A phenylalanine on a helix of the target, a bacterial cytoplasmic protein, lay among aliphatic side chains and offered its ring to a 64-residue, two-helix minibinder.

Target sequence: MNNPDLAKISDLKVDQKNLYREEVITDMKFATIRQLIPVLPDGQRDDRRNILFFGHTQIVTPGGALPLQFEIDAKSLKQAMDLFPEAVKKAFEELVEEMKEAQRRSESRIVVPGTPPGGKIVMP

Starting binder: SRAIRLLEEMIPDAAAFRERNKAVIAKYARGRRDEDRLMRQADEAYFRKKRMNESLIEFAKRLQ

In silico complex, binder last:
Amino acid sequence: MNNPDLAKISDLKVDQKNLYREEVITDMKFATIRQLIPVLPDGQRDDRRNILFFGHTQIVTPGGALPLQFEIDAKSLKQAMDLFPEAVKKAFEELVEEMKEAQRRSESRIVVPGTPPGGKIVMP
Amino acid sequence: SRAIRLLEEMIPDAAAFRERNKAVIAKYARGRRDEDRLMRQADEAYFRKKRMNESLIEFAKRLQ
Repeated sequence: MNNPDLAKISDLKVDQKNLYREEVITDMKFATIRQLIPVLPDGQRDDRRNILFFGHTQIVTPGGALPLQFEIDAKSLKQAMDLFPEAVKKAFEELVEEMKEAQRRSESRIVVPGTPPGGKIVMP
Repeated sequence: SRAIRLLEEMIPDAAAFRERNKAVIAKYARGRRDEDRLMRQADEAYFRKKRMNESLIEFAKRLQ
């Protein structure tokens, strides 16, 4: 059978109903906005679907840059820029909540190399 | 703010953290050299976490 891999590859189909043209806008400092403009299969703008906005920034830490990404509920690039600081604040608060929850889950076990799995060593 | 309080709570008291880990490490360590090595690793992890959270607290203060 010469075609099982080719048949699997031919089963990979682009979802032509969910196409976007992505534009990346940055102030070259702290803000990056991904603007996803819906398009038809021929590349023309699909006016029936909404433009989506996603934001990205980084938190500088001793361990390196910590990425922070979030959706911005906006109708325009200008509005996305205006909402960016509040969106960062909300995303950061959610990140901290997730960090606290992850720490709670790990507090019963910290694996030290060579220790049995039942041992409990608390590490930050 | 709540984020700052949570970040502060995530850094345990250094003496309590060290004492808890010392007891567990002594139970499983295979000799004094192994015990000392594991304690150093635990201390390093504690201070790495502390510095990370402190930088996040500073970031949080700038958001206010």

That ring was the target's F92, and the binder's L56, F59, A60 and L63 met it from the second helix. The binder's first helix ran along the target's V96 to Q103 and continued to its C-terminal tail. Nothing was tested at the bench: all structures and effects on binding were computed. Each mutant was made from the working design, the best so far, and compared with it. Changes always refer to binder residues.

## Mutant 1

R2N+M10K+Y46M+M52H altered both helices. R2 had formed a salt bridge with target E97, and M10 had lain against target M99, K100 and Q103. Y46 had grazed the target's P124, while M52 rested on its T61. Predicted affinity was far lower, and no reliable pose emerged. Losing an ion pair while placing a lysine beside target K100 may have been costly.

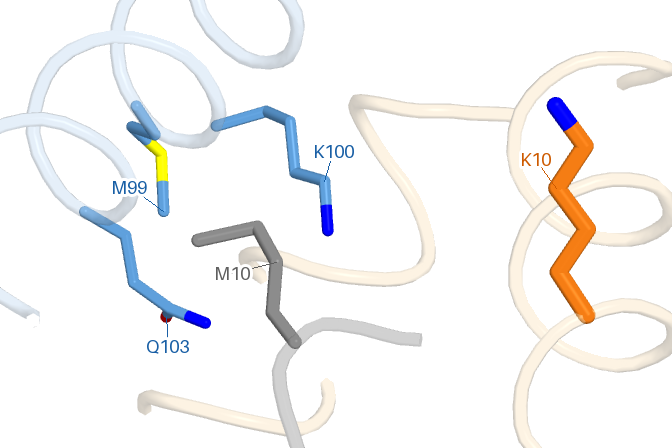
M10K laid onto the earlier pose near target M99, K100 and Q103, with the old side chain gray, the new one orange and target residues blue. Here and below, any dashes link polar atoms that lie close in one sampled model; the text follows the consensus of the predictions, so the two can differ.

## Mutant 2

M10V+N21L+V24E+Y28D combined M10 with positions facing the target's tail. N21 and V24 had touched target I121, N21 had also hydrogen-bonded to the backbone of target V122, and Y28 had met target T115. The mutant was predicted to bind much worse and could not be placed with confidence. Valine lacks methionine's reach, though the other changes may have mattered as much.

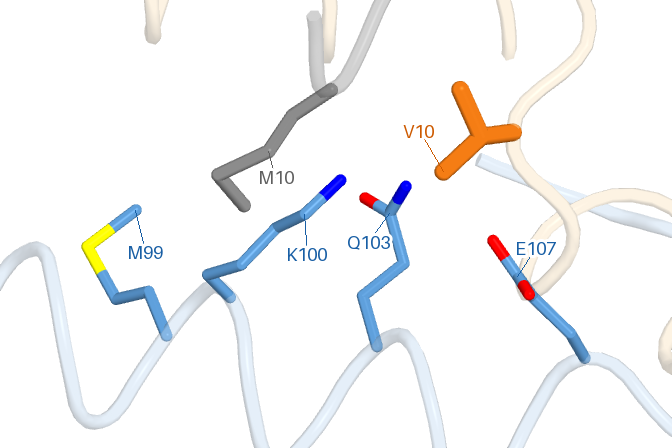
M10V superposed on the earlier pose, with target M99, K100, Q103 and E107.

## Mutant 3

In L6F+N53E+F59Y, the original L6 had leaned on target V96 and E97, N53 had brushed target M99, and F59 had fitted against target I59, V88 and F92. The modelled interface deteriorated sharply, leaving the pose uncertain. A hydroxyl and a carboxylate may both have been unwelcome on this nonpolar surface.

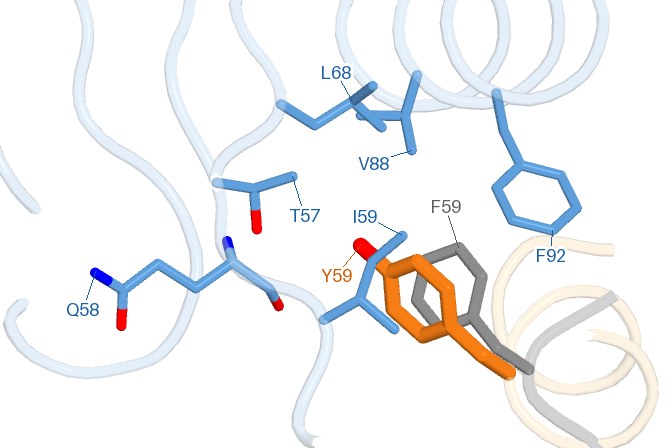
F59Y overlaid on the earlier pose near target I59, V88 and F92.

## Mutant 4

E9R+R20E+L56K reversed two charges and introduced another. E9 had paired with target K100, R20 had touched target V122, and L56 had sat among target I59, F92 and M99. Predicted affinity decreased steeply, with no dependable pose. Arginine could have repelled target K100, and burying a lysine among hydrophobic groups usually carries a heavy desolvation cost.

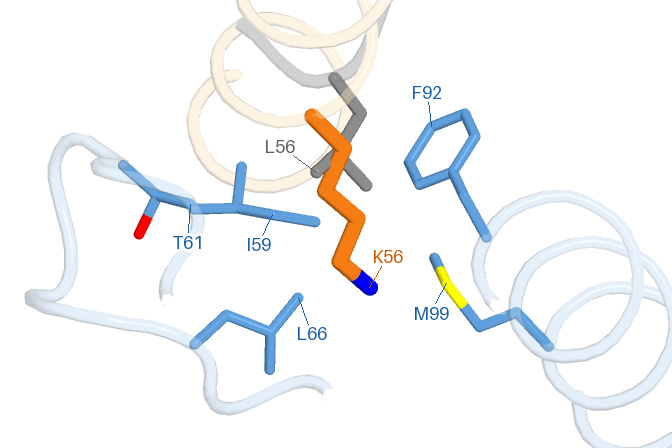
L56K set on the earlier pose among target I59, L66, F92 and M99.

## Mutant 5

M10Y+R51L+S55R+F59I replaced M10, beside target M99 to Q103, and F59, beside target F92. R51 and S55 had only skimmed the target's loop around P62. Binding was predicted to be far weaker, and the binder's placement was doubtful. Exchanging a flexible chain for a ring, and a ring for a branched chain, may have spoiled the fit of both helices.

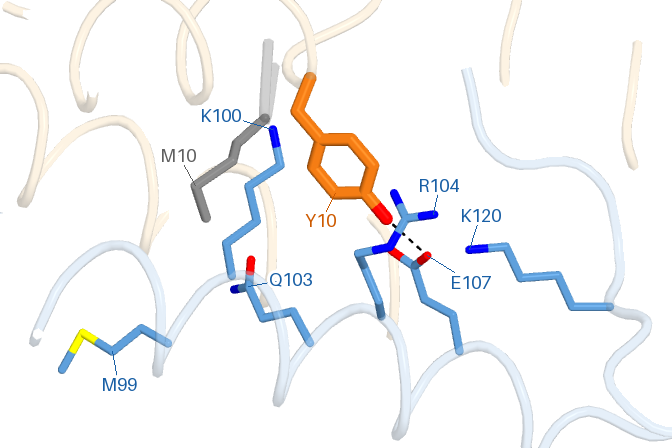
M10Y with target M99, K100, Q103 and E107.

## Mutant 6

R2K+Y28M+A42K+L56E changed the residues that had bridged to target E97, rested on target T115, grazed target M123 and packed beside target F92, respectively. Predicted affinity fell a long way, and no convincing complex formed. Since R2K preserved its charge, the carboxylate at hydrophobic position 56 was the more obvious suspect.

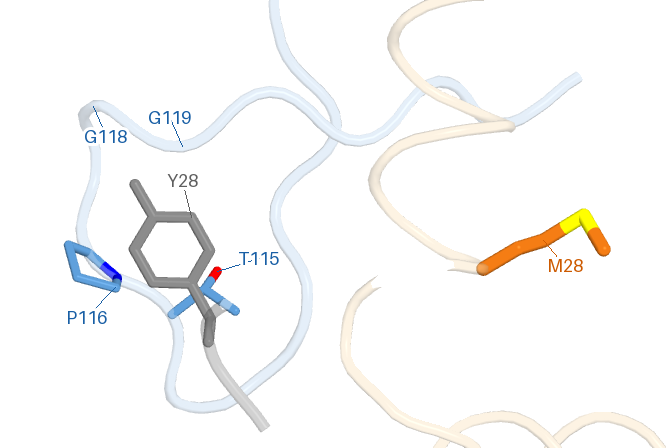
Y28M laid onto the earlier pose near target T115 and P116.

## Mutant 7

R2N+N21E+L38M+Y46E removed the arginine paired with target E97 and the asparagine bonded to target V122. L38 had made no lasting contact, and Y46 only a faint one with target P124. The mutant was predicted to bind far worse, without a settled pose. The missing salt bridge, shared with mutant 1, was one possible cause.

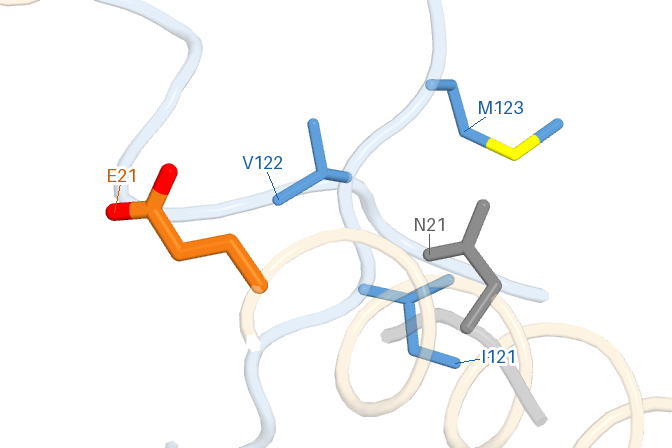
N21E superposed on the earlier pose beside target I121, V122 and M123.

## Mutant 8

L7H+M10Y+N21S+M52E affected L7, which had packed against target V96, and M10, next to target M99. N21 had held the target's tail and M52 had touched its T61. The modelled interface deteriorated severely, and its geometry became unreliable. Rigid, partly polar rings at positions 7 and 10 may have kept the first helix from seating.

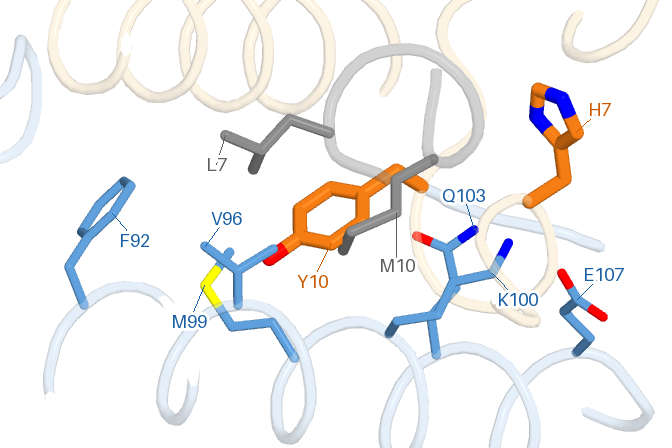
M10Y and L7H overlaid on the earlier pose near target V96, M99, K100 and Q103.

## Mutant 9

R20E+L38Q+M52K+S55V altered R20, on target V122, and M52, on target T61. S55 had lightly met the same target loop as M52, and L38 had lacked a steady partner. Predicted affinity was much lower, and no pose could be trusted. The old contacts offered little explanation for so large a loss.

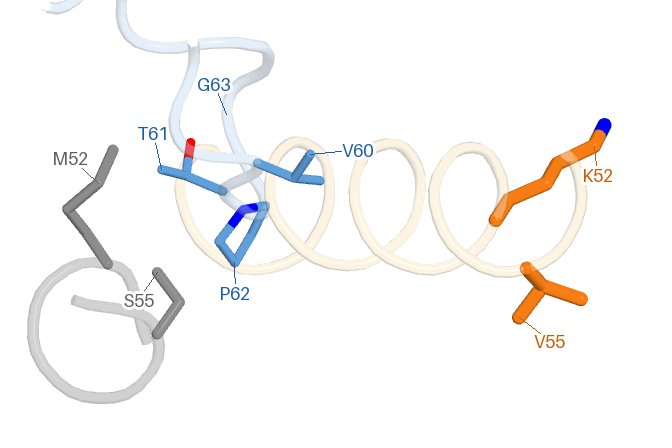
S55V and M52K set on the earlier pose beside target V60, T61 and P62.

## Mutant 10

L6I+E9D+R20G+N21D stayed within the first helix. L6 had contacted target V96 and E97, E9 had paired with target K100, and R20 and N21 had engaged the target's tail. Predicted affinity decreased.

In a shifted pose, I6 touched target V96 and K100, while D9, G20 and D21 had no steady partners. The binder's F17 and K49 also left target P124. Aspartate may have been too short for the salt bridge, and glycine tends to weaken a helix.

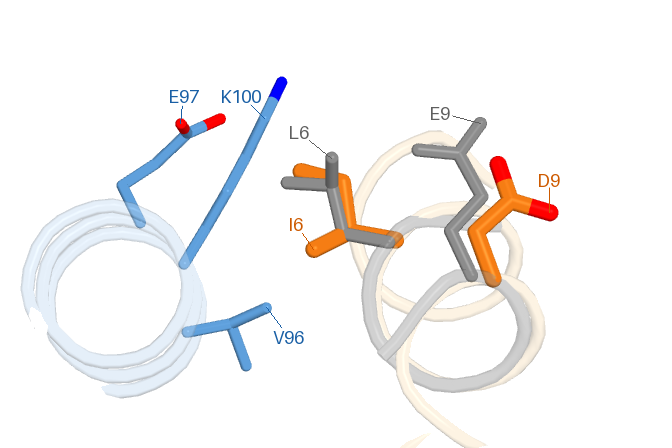
L6I and E9D with target V96, E97 and K100.

## Mutant 11

A42E+M52F+L56V changed the second helix, where A42 had brushed target M123, M52 had rested on target T61, and L56 had reached target I59, F92 and M99. The mutant was predicted to bind much worse, and its docking was uncertain. Valine, although nonpolar, may have been too short to fill leucine's place.

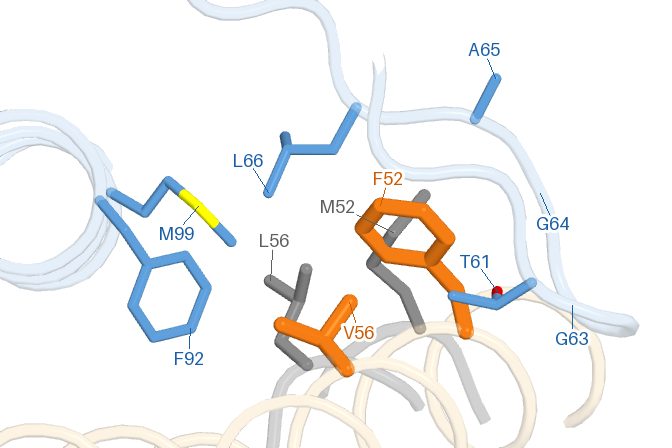
L56V and M52F near target T61, L66, F92 and M99.

## Mutant 12

N21L+K27R+Y28H+A45K concerned the region near the target's tail. N21 had engaged target I121 and V122, Y28 had touched target T115, and A45 had skimmed target M123 and P124. K27 had made no stable contact. Predicted affinity dropped greatly, with no credible pose. Leucine could not keep asparagine's side-chain hydrogen bond, but its share of the loss was unknown.

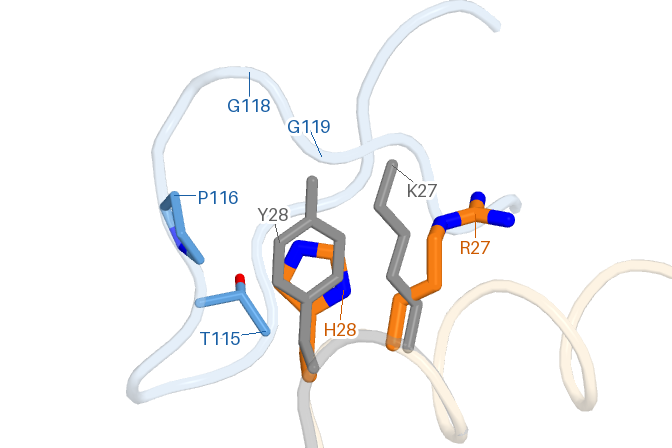
Y28H and K27R laid onto the earlier pose near target T115 and P116.

## Mutant 13

N21L+Y28N+Y46H again replaced the asparagine at target I121 and V122, along with the tyrosines on target T115 and at the edge of target P124. The modelled interface deteriorated badly, and the binder found no clear position. These peripheral contacts did not readily account for the result.

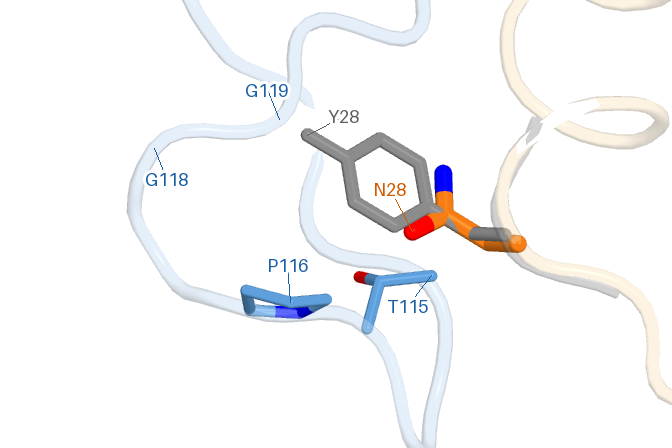
Y28N superposed on the earlier pose near target T115 and P116.

## Mutant 14

N21Q+V24A+R33E+R48E changed two residues that had packed against target I121, with N21 also bonding to target V122, and two arginines without steady target contacts. The mutant was predicted to bind better and became the working design, carrying all four changes forward.

None of the new residues held a steady contact. The pose shifted, and the binder's F17 and K49 left target P124, so that grip on the tail was apparently dispensable. The contacts did not explain the gain, although the reduced positive charge may have helped.

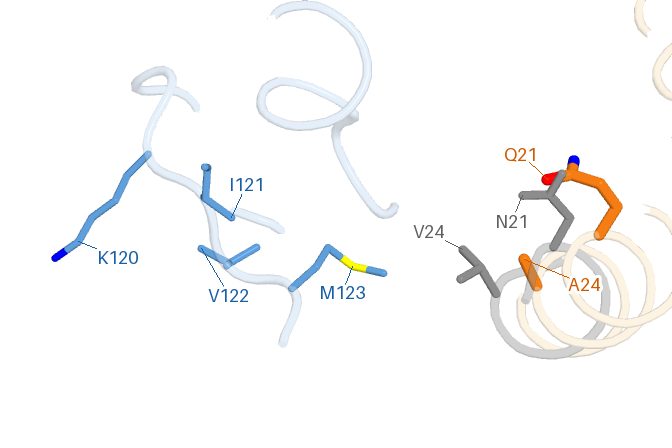
N21Q and V24A with target K120, I121, V122 and M123.

## Mutant 15

A3G+L7Y+M10F+L56M altered the nonpolar face of the new working design. A3 had touched target F92 and V96, L7 target V96, M10 target M99 to Q103, and L56 target I59, F92 and M99. Predicted affinity was far lower, and the pose was poorly defined. The face remained largely hydrophobic, which suggested that shape mattered too.

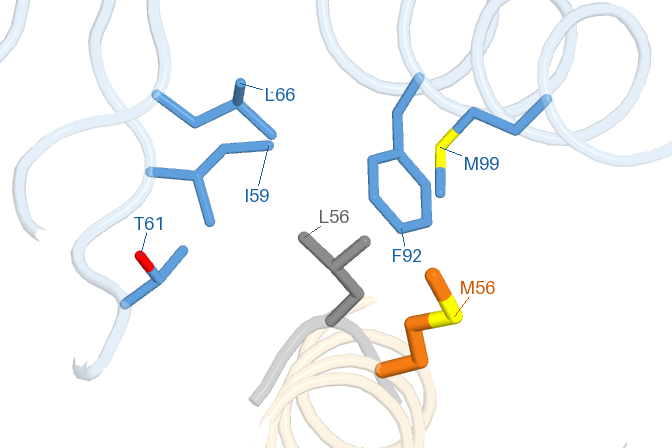
L56M overlaid on the earlier pose among target I59, L66, F92 and M99.

## Mutant 16

In A23V+R51E+N53F, A23 had lacked a steady partner, while R51 and N53 had only grazed target P62 and M99, respectively. Predicted affinity increased, and all three changes entered the working design.

F53 now packed against target M99 and E51 against target P62, while V23 stayed free. As the pose shifted, the binder's E9 and D13 gained salt bridges to target K100, and R2 packed against target E97. The binder's K49 lost its hydrogen bond to target Q103. An aromatic ring is a good partner for methionine and plausibly extended the hydrophobic contact, though no change was tested alone.

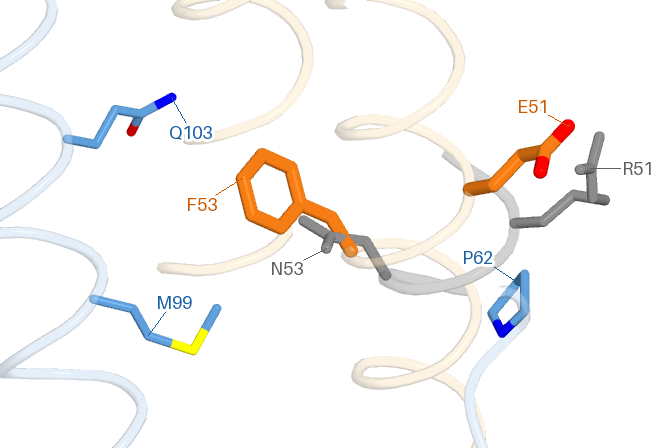
N53F and R51E with target P62, M99 and Q103.

## Mutant 17

L7Q+E9L+F17L replaced the leucine on target V96, the glutamate paired with target K100 and the phenylalanine that now lay against target E107. Binding was predicted to be much worse, and no pose stood out as reliable. A polar group facing a valine and a nonpolar one facing a lysine probably mismatched both partners.

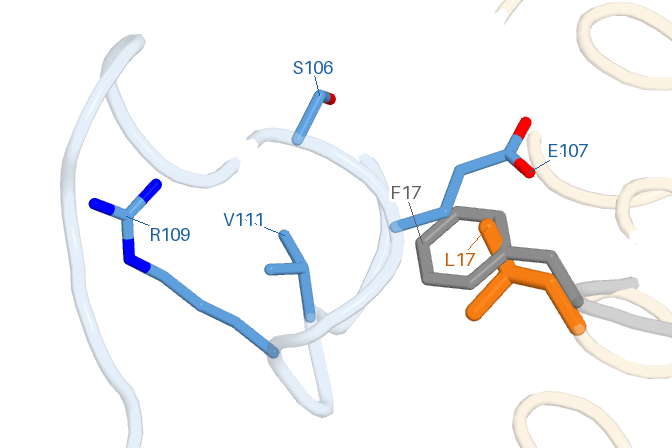
F17L set on the earlier pose near target S106, E107, R109 and V111.

## Mutant 18

D13N+L56F+A60F+L63M neutralized the aspartate paired with target K100 and changed three residues around target F92. L56 had also touched target I59, L66 and M99, and L63 had touched target K89. Predicted affinity was lower.

N13 hydrogen-bonded to target Q103 instead. F56 additionally reached target T61 and L95, F60 reached target K89 and E93, and M63 reached target V88. Broader contact thus brought no net benefit, perhaps because the rings crowded the site or the lost salt bridge outweighed them.

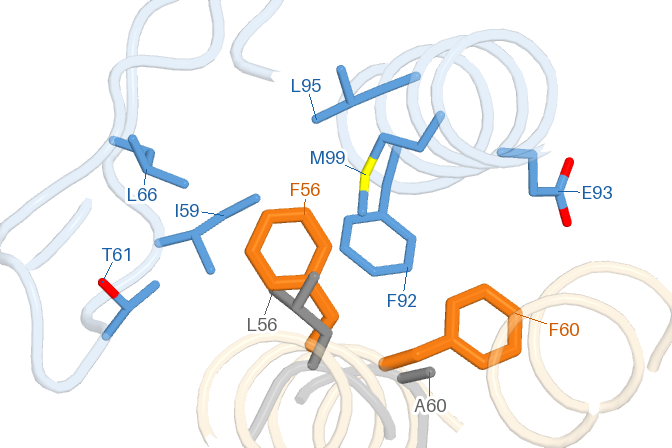
L56F and A60F with target I59, L66, F92, E93 and M99.

## Mutant 19

L7I+Q21M+L56V exchanged the leucine on target V96, the glutamine skimming target V111 and the leucine among target I59, L66, F92 and M99. Predicted affinity decreased sharply, leaving no trustworthy pose. Isoleucine and valine branch close to the backbone, which may have compromised both the helices and their packing.

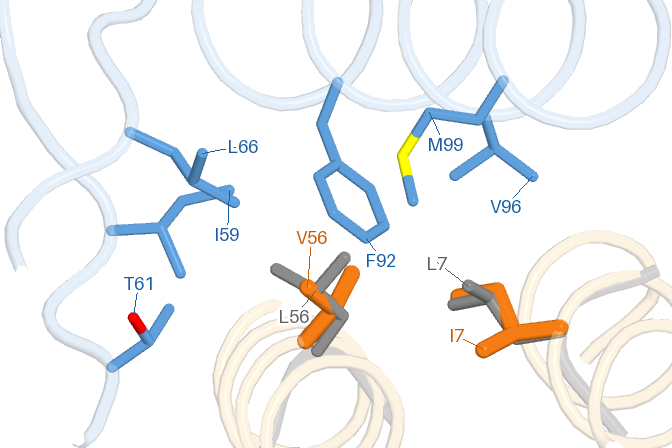
L56V and L7I with target I59, L66, F92, V96 and M99.

## What the target wants

The best design was mutant 16, which carried N21Q+A23V+V24A+R33E+R48E+R51E+N53F. It had a confidently modelled interface and was predicted to bind far better than the starting binder.

Final binder: SRAIRLLEEMIPDAAAFRERQKVAIAKYARGREDEDRLMRQADEAYFEKKEMFESLIEFAKRLQ

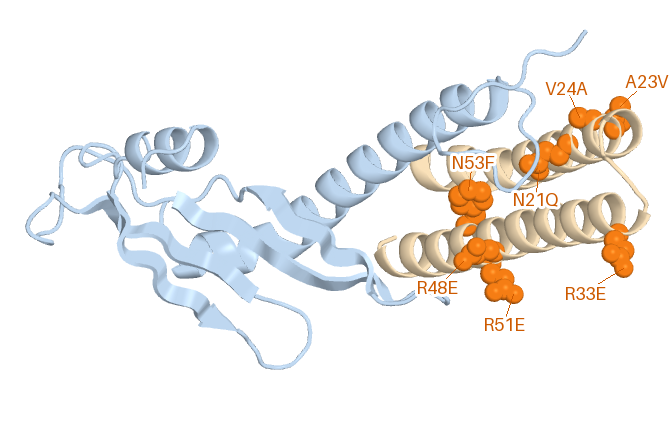
The whole final complex, with the target pale blue, the binder pale orange and side chains that differ from the start as orange spheres.

The predictions favored a closely fitted nonpolar face. The binder's L56, F59, A60 and L63 surrounded target F92, its A3, L6 and L7 covered target V96, and its M10 and F53 met target M99. Leucine at positions 7 and 56 and methionine at position 10 looked most worth keeping. Every mutant that replaced one of them was predicted to bind worse, though always with other changes present.

At the rim, the favored design used complementary charges: the binder's R2 against target E97, E9 and D13 against target K100, and K49 against target E107. The binder's F17 also packed against target E107, and R20 hydrogen-bonded to that residue's backbone. Contact with the end of the target's tail appeared unnecessary.

The predictions argued against charges on the nonpolar face, shorter or bulkier substitutes for its leucines and M10, and removal of the acidic side chains facing target K100.